# Design review of a minibinder against an FtsZ C-terminal domain

The site posed a mixed chemical problem: an exposed strand edge offered backbone hydrogen bonds, a neighboring helix offered hydrophobic surface, and charged side chains bordered both. The target was an Arcobacteraceae protein containing the C-terminal domain of the cell division protein FtsZ.

Target sequence: MSLDTAKNDLQDLQTILSKIGRVAGYVKVFNVEDNITSDIQKEFSNEVKSAKGIYLEFEILPTSSIVAVNDVMCFINNNIDENCEVIFTTQTNEDLPQNSIKCKILFTGLV

Starting 72-residue minibinder: MNYIFRINSEKARELLLEYVETGDLEKIAKGLIELKKEEGYTDKQAIIFFAILTKSDGEFNEIEKIFKEKIN

The predicted pose of the binder on its target:
């Protein structure tokens, strides 16, 4: 696997941030047992439907399951406008508390 | 550490994009000060949207430090 993945993240952020409009999002640390999808739906249901760009990053412990990440990806993909550009990334963070997952989500191009 | 933001300013989006493109922390700190004054944000609100773009807590803390130095 190439080391160039981190460089692609910068281009991905440029693409998402180039969507003209308002921005919203959050950075939040969850317990792995939390329903992250429900939290995003509760906070950002309108933004998910109307955004022109979404950048989503998870930071997980190296030993963590990715089930919660996949659940969020499915929710986003099933609820966005077909023209919405979505970027997902996951990276490890060994400094997270046990049973924690950190979610970063950015919505752009909001009216 | 939990940050929620909604920003009704194109200047905020442009500042985020400039950060991604240049990484020039001093220039970004100046932009944050102007954004804070124009939008009536608190110091915390003015810097909080960079949390989503930083690759580490150390990078976010560096932005916060430089911003606080420019205020004083």
């Amino acid at each position: 696997m190439s080391l160039d993945t981190a460089k692609n993240d910068l281009q991905d952020l440029q693409t998402i941030l180039s969507k003209i409009g308002r921005v919203a999002g959050y950075v939040k640390v969850f317990n792995v047992e939390d329903n992250i999808t429900s939290d995003i739906q509760k906070e950002f249901s309108n933004e998910v439907k109307s955004a022109k760009g979404i950048y989503l990053e998870f930071e997980i412990l190296p030993t963590s399951s990715i089930v919660a990440v996949n659940d969020v990806m499915c929710f986003i993909n099933n609820n966005i406008d077909e023209n919405c550009e979505v970027i997902f990334t996951t990276q490890t963070n060994e400094d997270l508390p046990q049973n924690s997952i950190k979610c970063k989500i950015l919505f752009t191009g909001l009216v | 550490m939990n940050y929620i933001f909604r920003i009704n300013s194109e200047k905020a989006r442009e500042l985020l994009l400039e950060y991604v493109e240049t990484g020039d922390l001093e220039k970004i700190a100046k932009g944050l000060i102007e954004l804070k004054k124009e939008e009536g944000y608190t110091d915390k609100q003015a810097i909080i949207f960079f949390a989503i773009l930083t690759k580490s807590d150390g990078e976010f803390n560096e932005i916060e430090k430089i911003f606080k130095e420019k205020i004083n």

All structures and binding effects here were model predictions, and experiments might show otherwise. The binder's first strand paired with the target strand running from Val23 to Val29, its first helix lay against the target helix, and its third helix approached target Lys104. Each mutant was compared with its parent, the best design up to that point.

## Phenylalanine in place of Arg6

Binder Arg6 formed salt bridges with target Glu43 and Glu47, hydrogen-bonded to the Glu43 backbone, and touched Ala24 and Phe44. With phenylalanine, predicted binding went down. The mutant could not be placed reliably, probably because a neutral ring could not replace those polar interactions. The parent was kept.

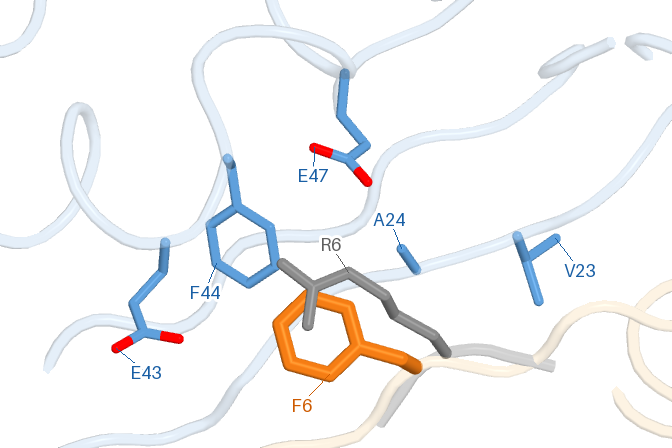
Phenylalanine (orange) in place of binder Arg6 (gray), with target residues including Glu43, Phe44 and Glu47 in blue. Dashes in these pictures mark polar contacts in a single prediction; the discussion ignores those that don't recur across predictions.

## Aspartate in place of Ala51

Ala51, in the binder's third helix, only grazed target Val27 and Lys104. Our calculations indicated that aspartate was roughly neutral toward complex formation. It met target Val27, formed salt bridges with Lys102 and Lys104, and made a backbone hydrogen bond with Lys104. Lost packing between the binder's first strand and target Arg22 and Val23 may have offset these gains. Alanine stayed.

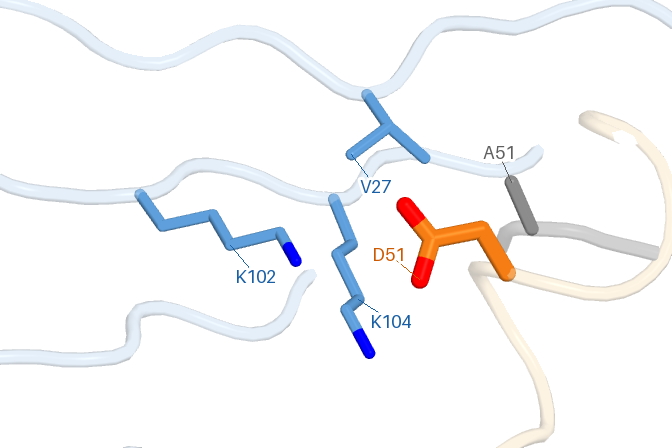
Aspartate in place of binder Ala51, with target Val27, Lys102 and Lys104.

## Lysine in place of Arg13

Arg13, in the binder's first helix, hydrogen-bonded to the backbone of target Leu17 and lay against Leu17, Ile20 and Val23. The lysine form was predicted to grip the target far less tightly and was dropped. No dependable binding arrangement emerged, suggesting that positive charge alone could not replace arginine's flat, hydrogen-bonding guanidinium group.

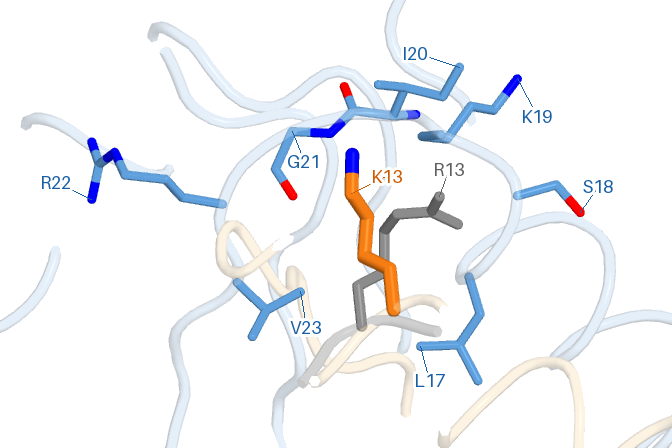
Lysine in place of binder Arg13, overlaid on the parent's pose, with target Leu17, Ile20 and Val23.

## Asparagine in place of Leu17

Binder Leu17 rested against Gln14 and Leu17 of the target helix. The bottom line on asparagine was poorer predicted binding, so leucine stayed. The mutant's placement was uncertain, but a polar amide plausibly made a poor cover for the target's leucine.

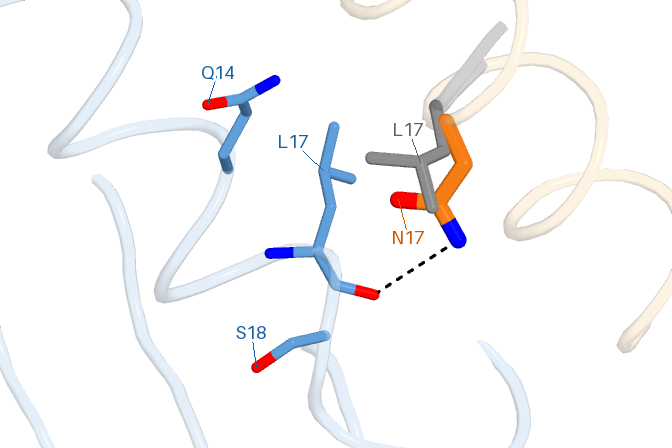
Asparagine in place of binder Leu17, with target Gln14, Leu17 and Ser18.

## Phenylalanine in place of Leu16

Binder Leu16 also touched target Leu17. The phenylalanine mutant's modelled interaction lost strength against the parent, which was retained. Its contacts could not be trusted; since both side chains were hydrophobic, the ring's size or shape was the likelier problem.

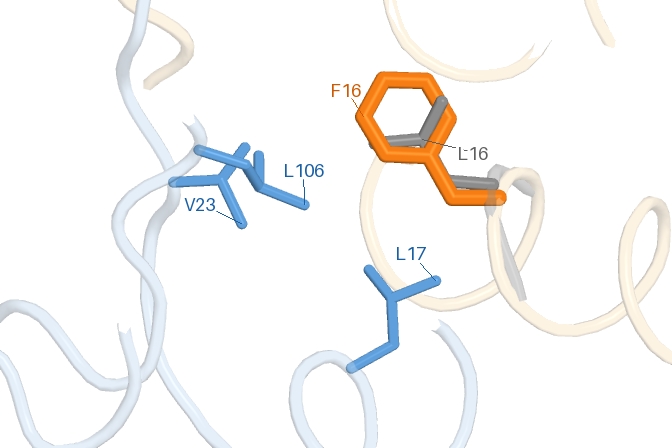
Phenylalanine in place of binder Leu16, with target Leu17, Val23 and Leu106.

## Tyrosine in place of Ile52

Ile52, in the binder's third helix, nestled against target Val27, Lys104, Ile105 and Leu106. With tyrosine, computed binding went down, and the mutation was discarded. The complex was poorly defined, perhaps because a long ring with a polar tip fitted badly where a compact, branched side chain had sat.

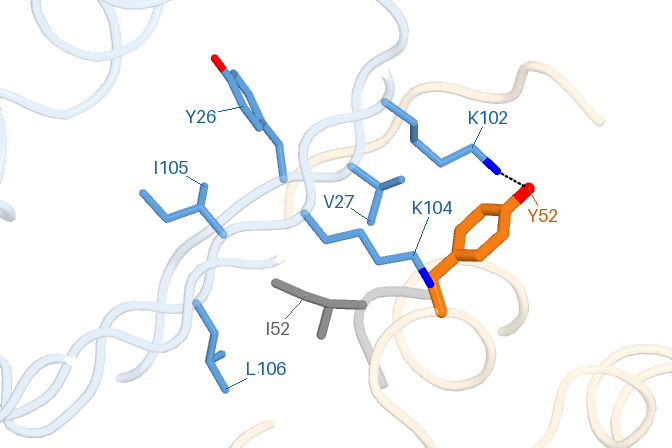
Tyrosine in place of binder Ile52, with target Val27, Lys104, Ile105 and Leu106.

## Glycine in place of Glu21

Binder Glu21 leaned on target Gln14. Our calculations indicated that glycine disfavored complex formation, so glutamate remained. No reliable geometry was obtained. Glycine removed the contacting side chain and may also have loosened the binder's first helix.

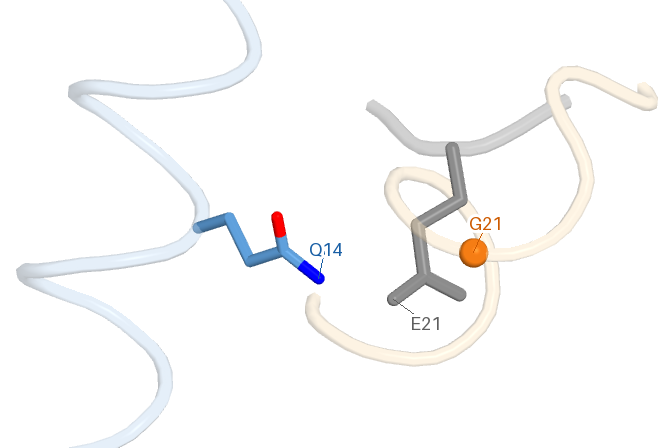
Glycine in place of binder Glu21, with target Gln14.

## Lysine in place of Phe5

Binder Phe5 paired its backbone with target Gly25 and contacted Val23, Ala24, Gly25 and Leu106. The lysine form was expected to grip less tightly and was set aside. It found no convincing position, consistent with the cost of putting a charge on a nonpolar patch.

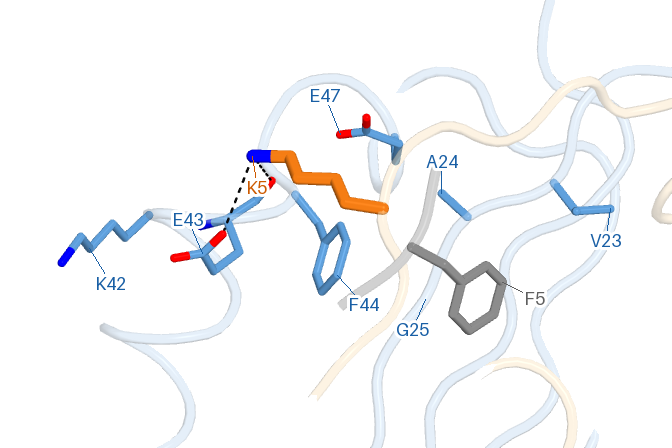
Lysine in place of binder Phe5, with target Val23, Ala24, Gly25 and Glu43.

## Tyrosine in place of Asn8

Asn8, at the end of the binder's first strand, touched target Arg22. For tyrosine, the bottom line was improved predicted binding. The new residue kept that contact and added a backbone hydrogen bond with target Arg22 and a hydrogen bond to Glu47. Elsewhere, binder Ala51 settled against target Val27, while binder Arg6 left target Ala24. Tyrosine's longer reach may have helped, as may the small shifts around it. This mutant became the parent.

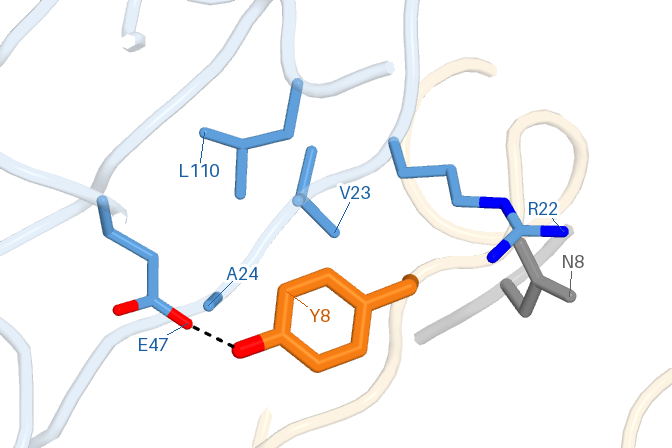
Tyrosine in place of binder Asn8, with target Arg22, Val23 and Glu47.

## Tyrosine in place of Val20

In the new parent, binder Val20 sat against target Leu13 and Gln14. The tyrosine mutant's predicted interaction lost much of the parent's strength, and valine stayed. Its docking was unresolved, possibly because the ring was too large for the space between the helices.

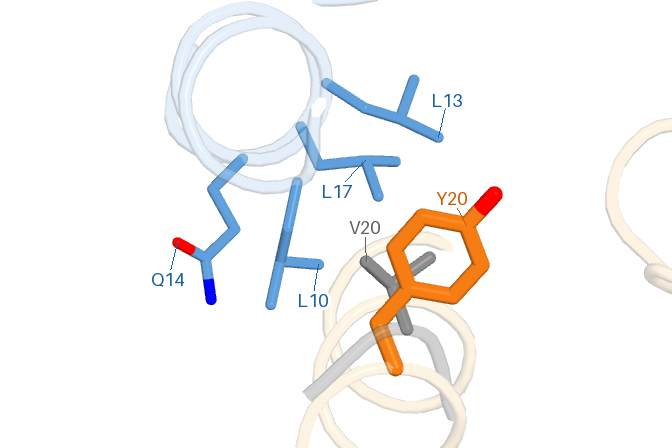
Tyrosine in place of binder Val20, with target Leu10, Leu13, Gln14 and Leu17.

## Glutamine in place of Arg13

Binder Arg13 still bonded to the target Leu17 backbone and lay across Ile20 and Val23. With glutamine, predicted binding went down sharply, leaving no trustworthy complex. Arginine was kept. Lysine had offered charge and glutamine offered neutral hydrogen bonding, so the position seemed to need arginine's particular reach and shape.

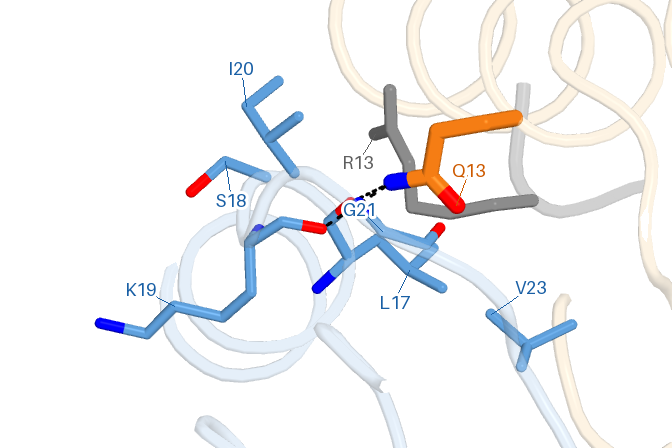
Glutamine in place of binder Arg13, with target Leu17, Ile20 and Val23.

## Glutamate in place of Tyr3

Binder Tyr3 touched target Val27 and shared a backbone hydrogen bond with it. Our calculations indicated that glutamate was about neutral toward complex formation. It only skimmed target Tyr26 and Val27, while binder Lys55 gained a salt bridge with target Asp9. Either the tyrosine contributed little or the new bridge compensated. The parent stood.

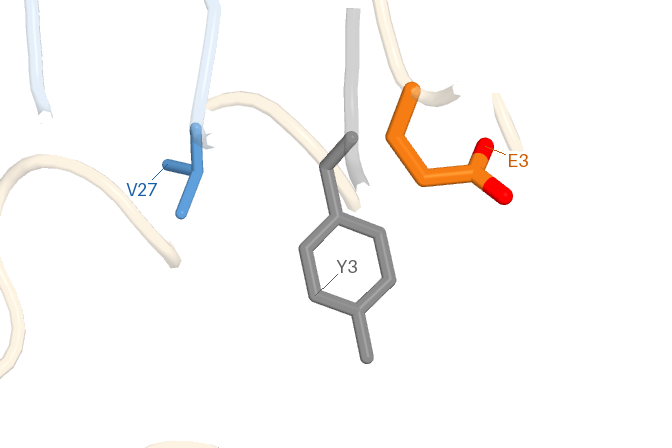
Glutamate in place of binder Tyr3, with target Val27.

## Tyrosine in place of Ser9

Ser9, in the loop joining the binder's first strand and helix, scarcely reached target Arg22. The tyrosine form was predicted to grip far less tightly and was rejected. It had no well-defined placement, and serine's faint contact did not explain the loss. A bulky ring may have distorted the turn.

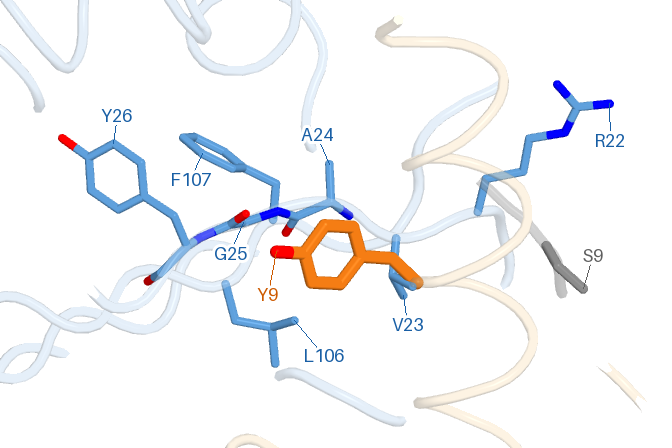
Tyrosine in place of binder Ser9, overlaid on the parent's pose, with target Arg22 through Tyr26, Leu106 and Phe107.

## Isoleucine in place of Ala51

Binder Ala51 now rested on target Val27. The bottom line on isoleucine was essentially unaffected predicted binding. It kept that contact and added a backbone hydrogen bond with target Lys104. As with aspartate, extra contact brought no clear benefit, suggesting a tolerant position. Alanine was retained.

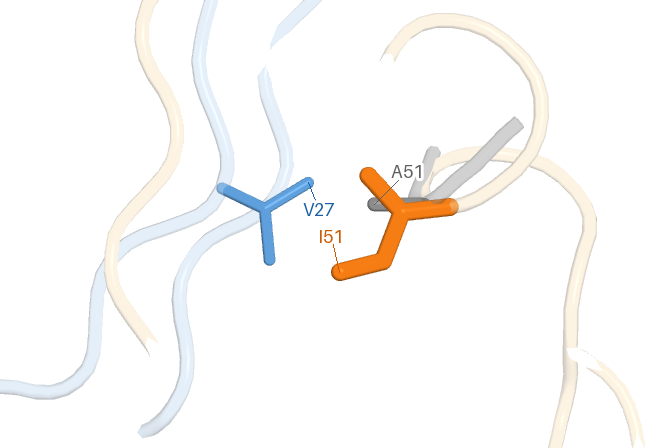
Isoleucine in place of binder Ala51, with target Val27.

## Arginine in place of Val20

Binder Val20 contacted target Leu13 and Gln14. The arginine mutant's computed interaction lost strength against the parent, and it was not carried forward. Arginine reached target Leu10 and Leu13 but gave up Gln14. Like tyrosine, it was probably too large, though its flexibility may have softened the penalty.

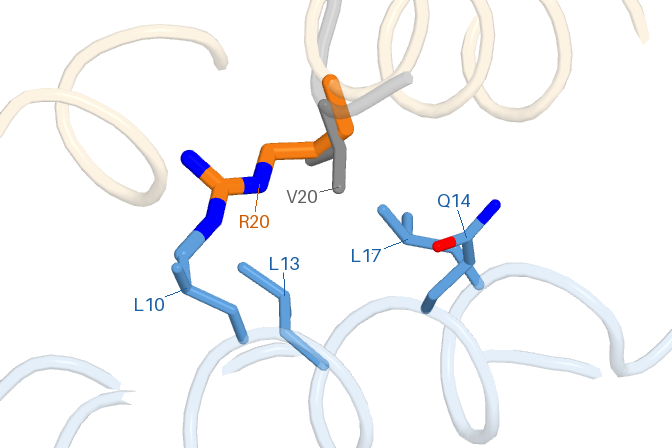
Arginine in place of binder Val20, with target Leu10, Leu13, Gln14 and Leu17.

## Aspartate in place of Glu10

Glu10, at the start of the binder's first helix, touched target Gly21 and hydrogen-bonded to its backbone. With aspartate, predicted binding went up greatly, and the mutation was kept. Aspartate made the same contacts, while binder Arg6 lost its packing with target Phe44 and binder Tyr8 lost its bond to target Glu47. The contacts therefore did not explain the gain. The shorter side chain may have held the backbone bond with less loss of freedom.

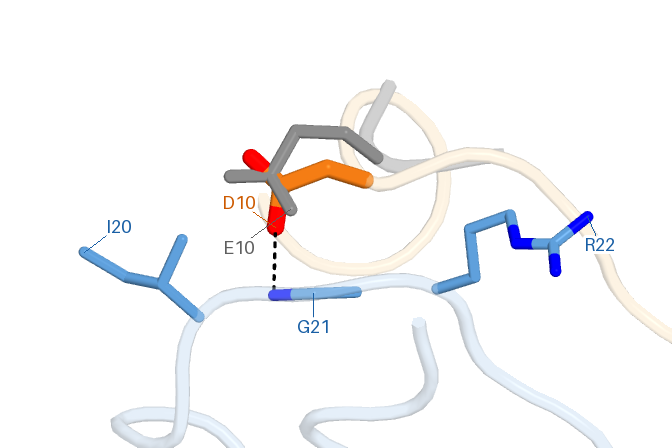
Aspartate in place of binder Glu10, with target Ile20, Gly21 and Arg22.

## The resulting design and the target's preferences

The best design carried tyrosine in place of Asn8 and aspartate in place of Glu10. It was predicted to bind far better than the starting design, with a confidently modelled interface.

Final sequence: MNYIFRIYSDKARELLLEYVETGDLEKIAKGLIELKKEEGYTDKQAIIFFAILTKSDGEFNEIEKIFKEKIN

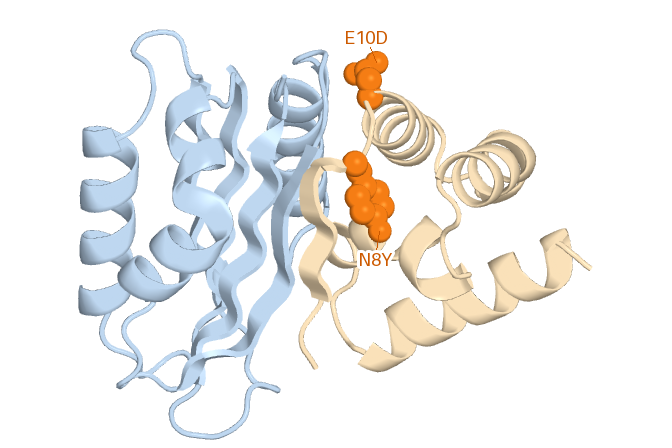
The final complex, with the target pale blue, the binder pale orange, and binder Tyr8 and Asp10 as orange spheres.

The predictions favored a binder strand paired with the backbone of target Val23, Gly25 and Val27. Along it, they preferred hydrophobic Phe5 facing target Leu106 and positive Arg6 beside target Glu43. Tyrosine was favored over asparagine at binder position 8, although its final contact was a backbone bond with target Val23, so its earlier bond to target Glu47 appeared dispensable.

In the binder's first helix, the predictions favored short, acidic Asp10 against target Gly21, and arginine specifically at position 13. Aliphatic Leu16, Leu17 and Val20 of the binder covered the target helix, while binder Ile52 supplied similar packing against target Leu106. Binder positions 3 and 51 tolerated the substitutions tried without clear gain.

The binder changes to avoid, by these predictions, were larger side chains at positions 9, 16, 20 and 52, polar or charged replacements at 5 and 17, loss of arginine at 6 or 13, and glycine at 21.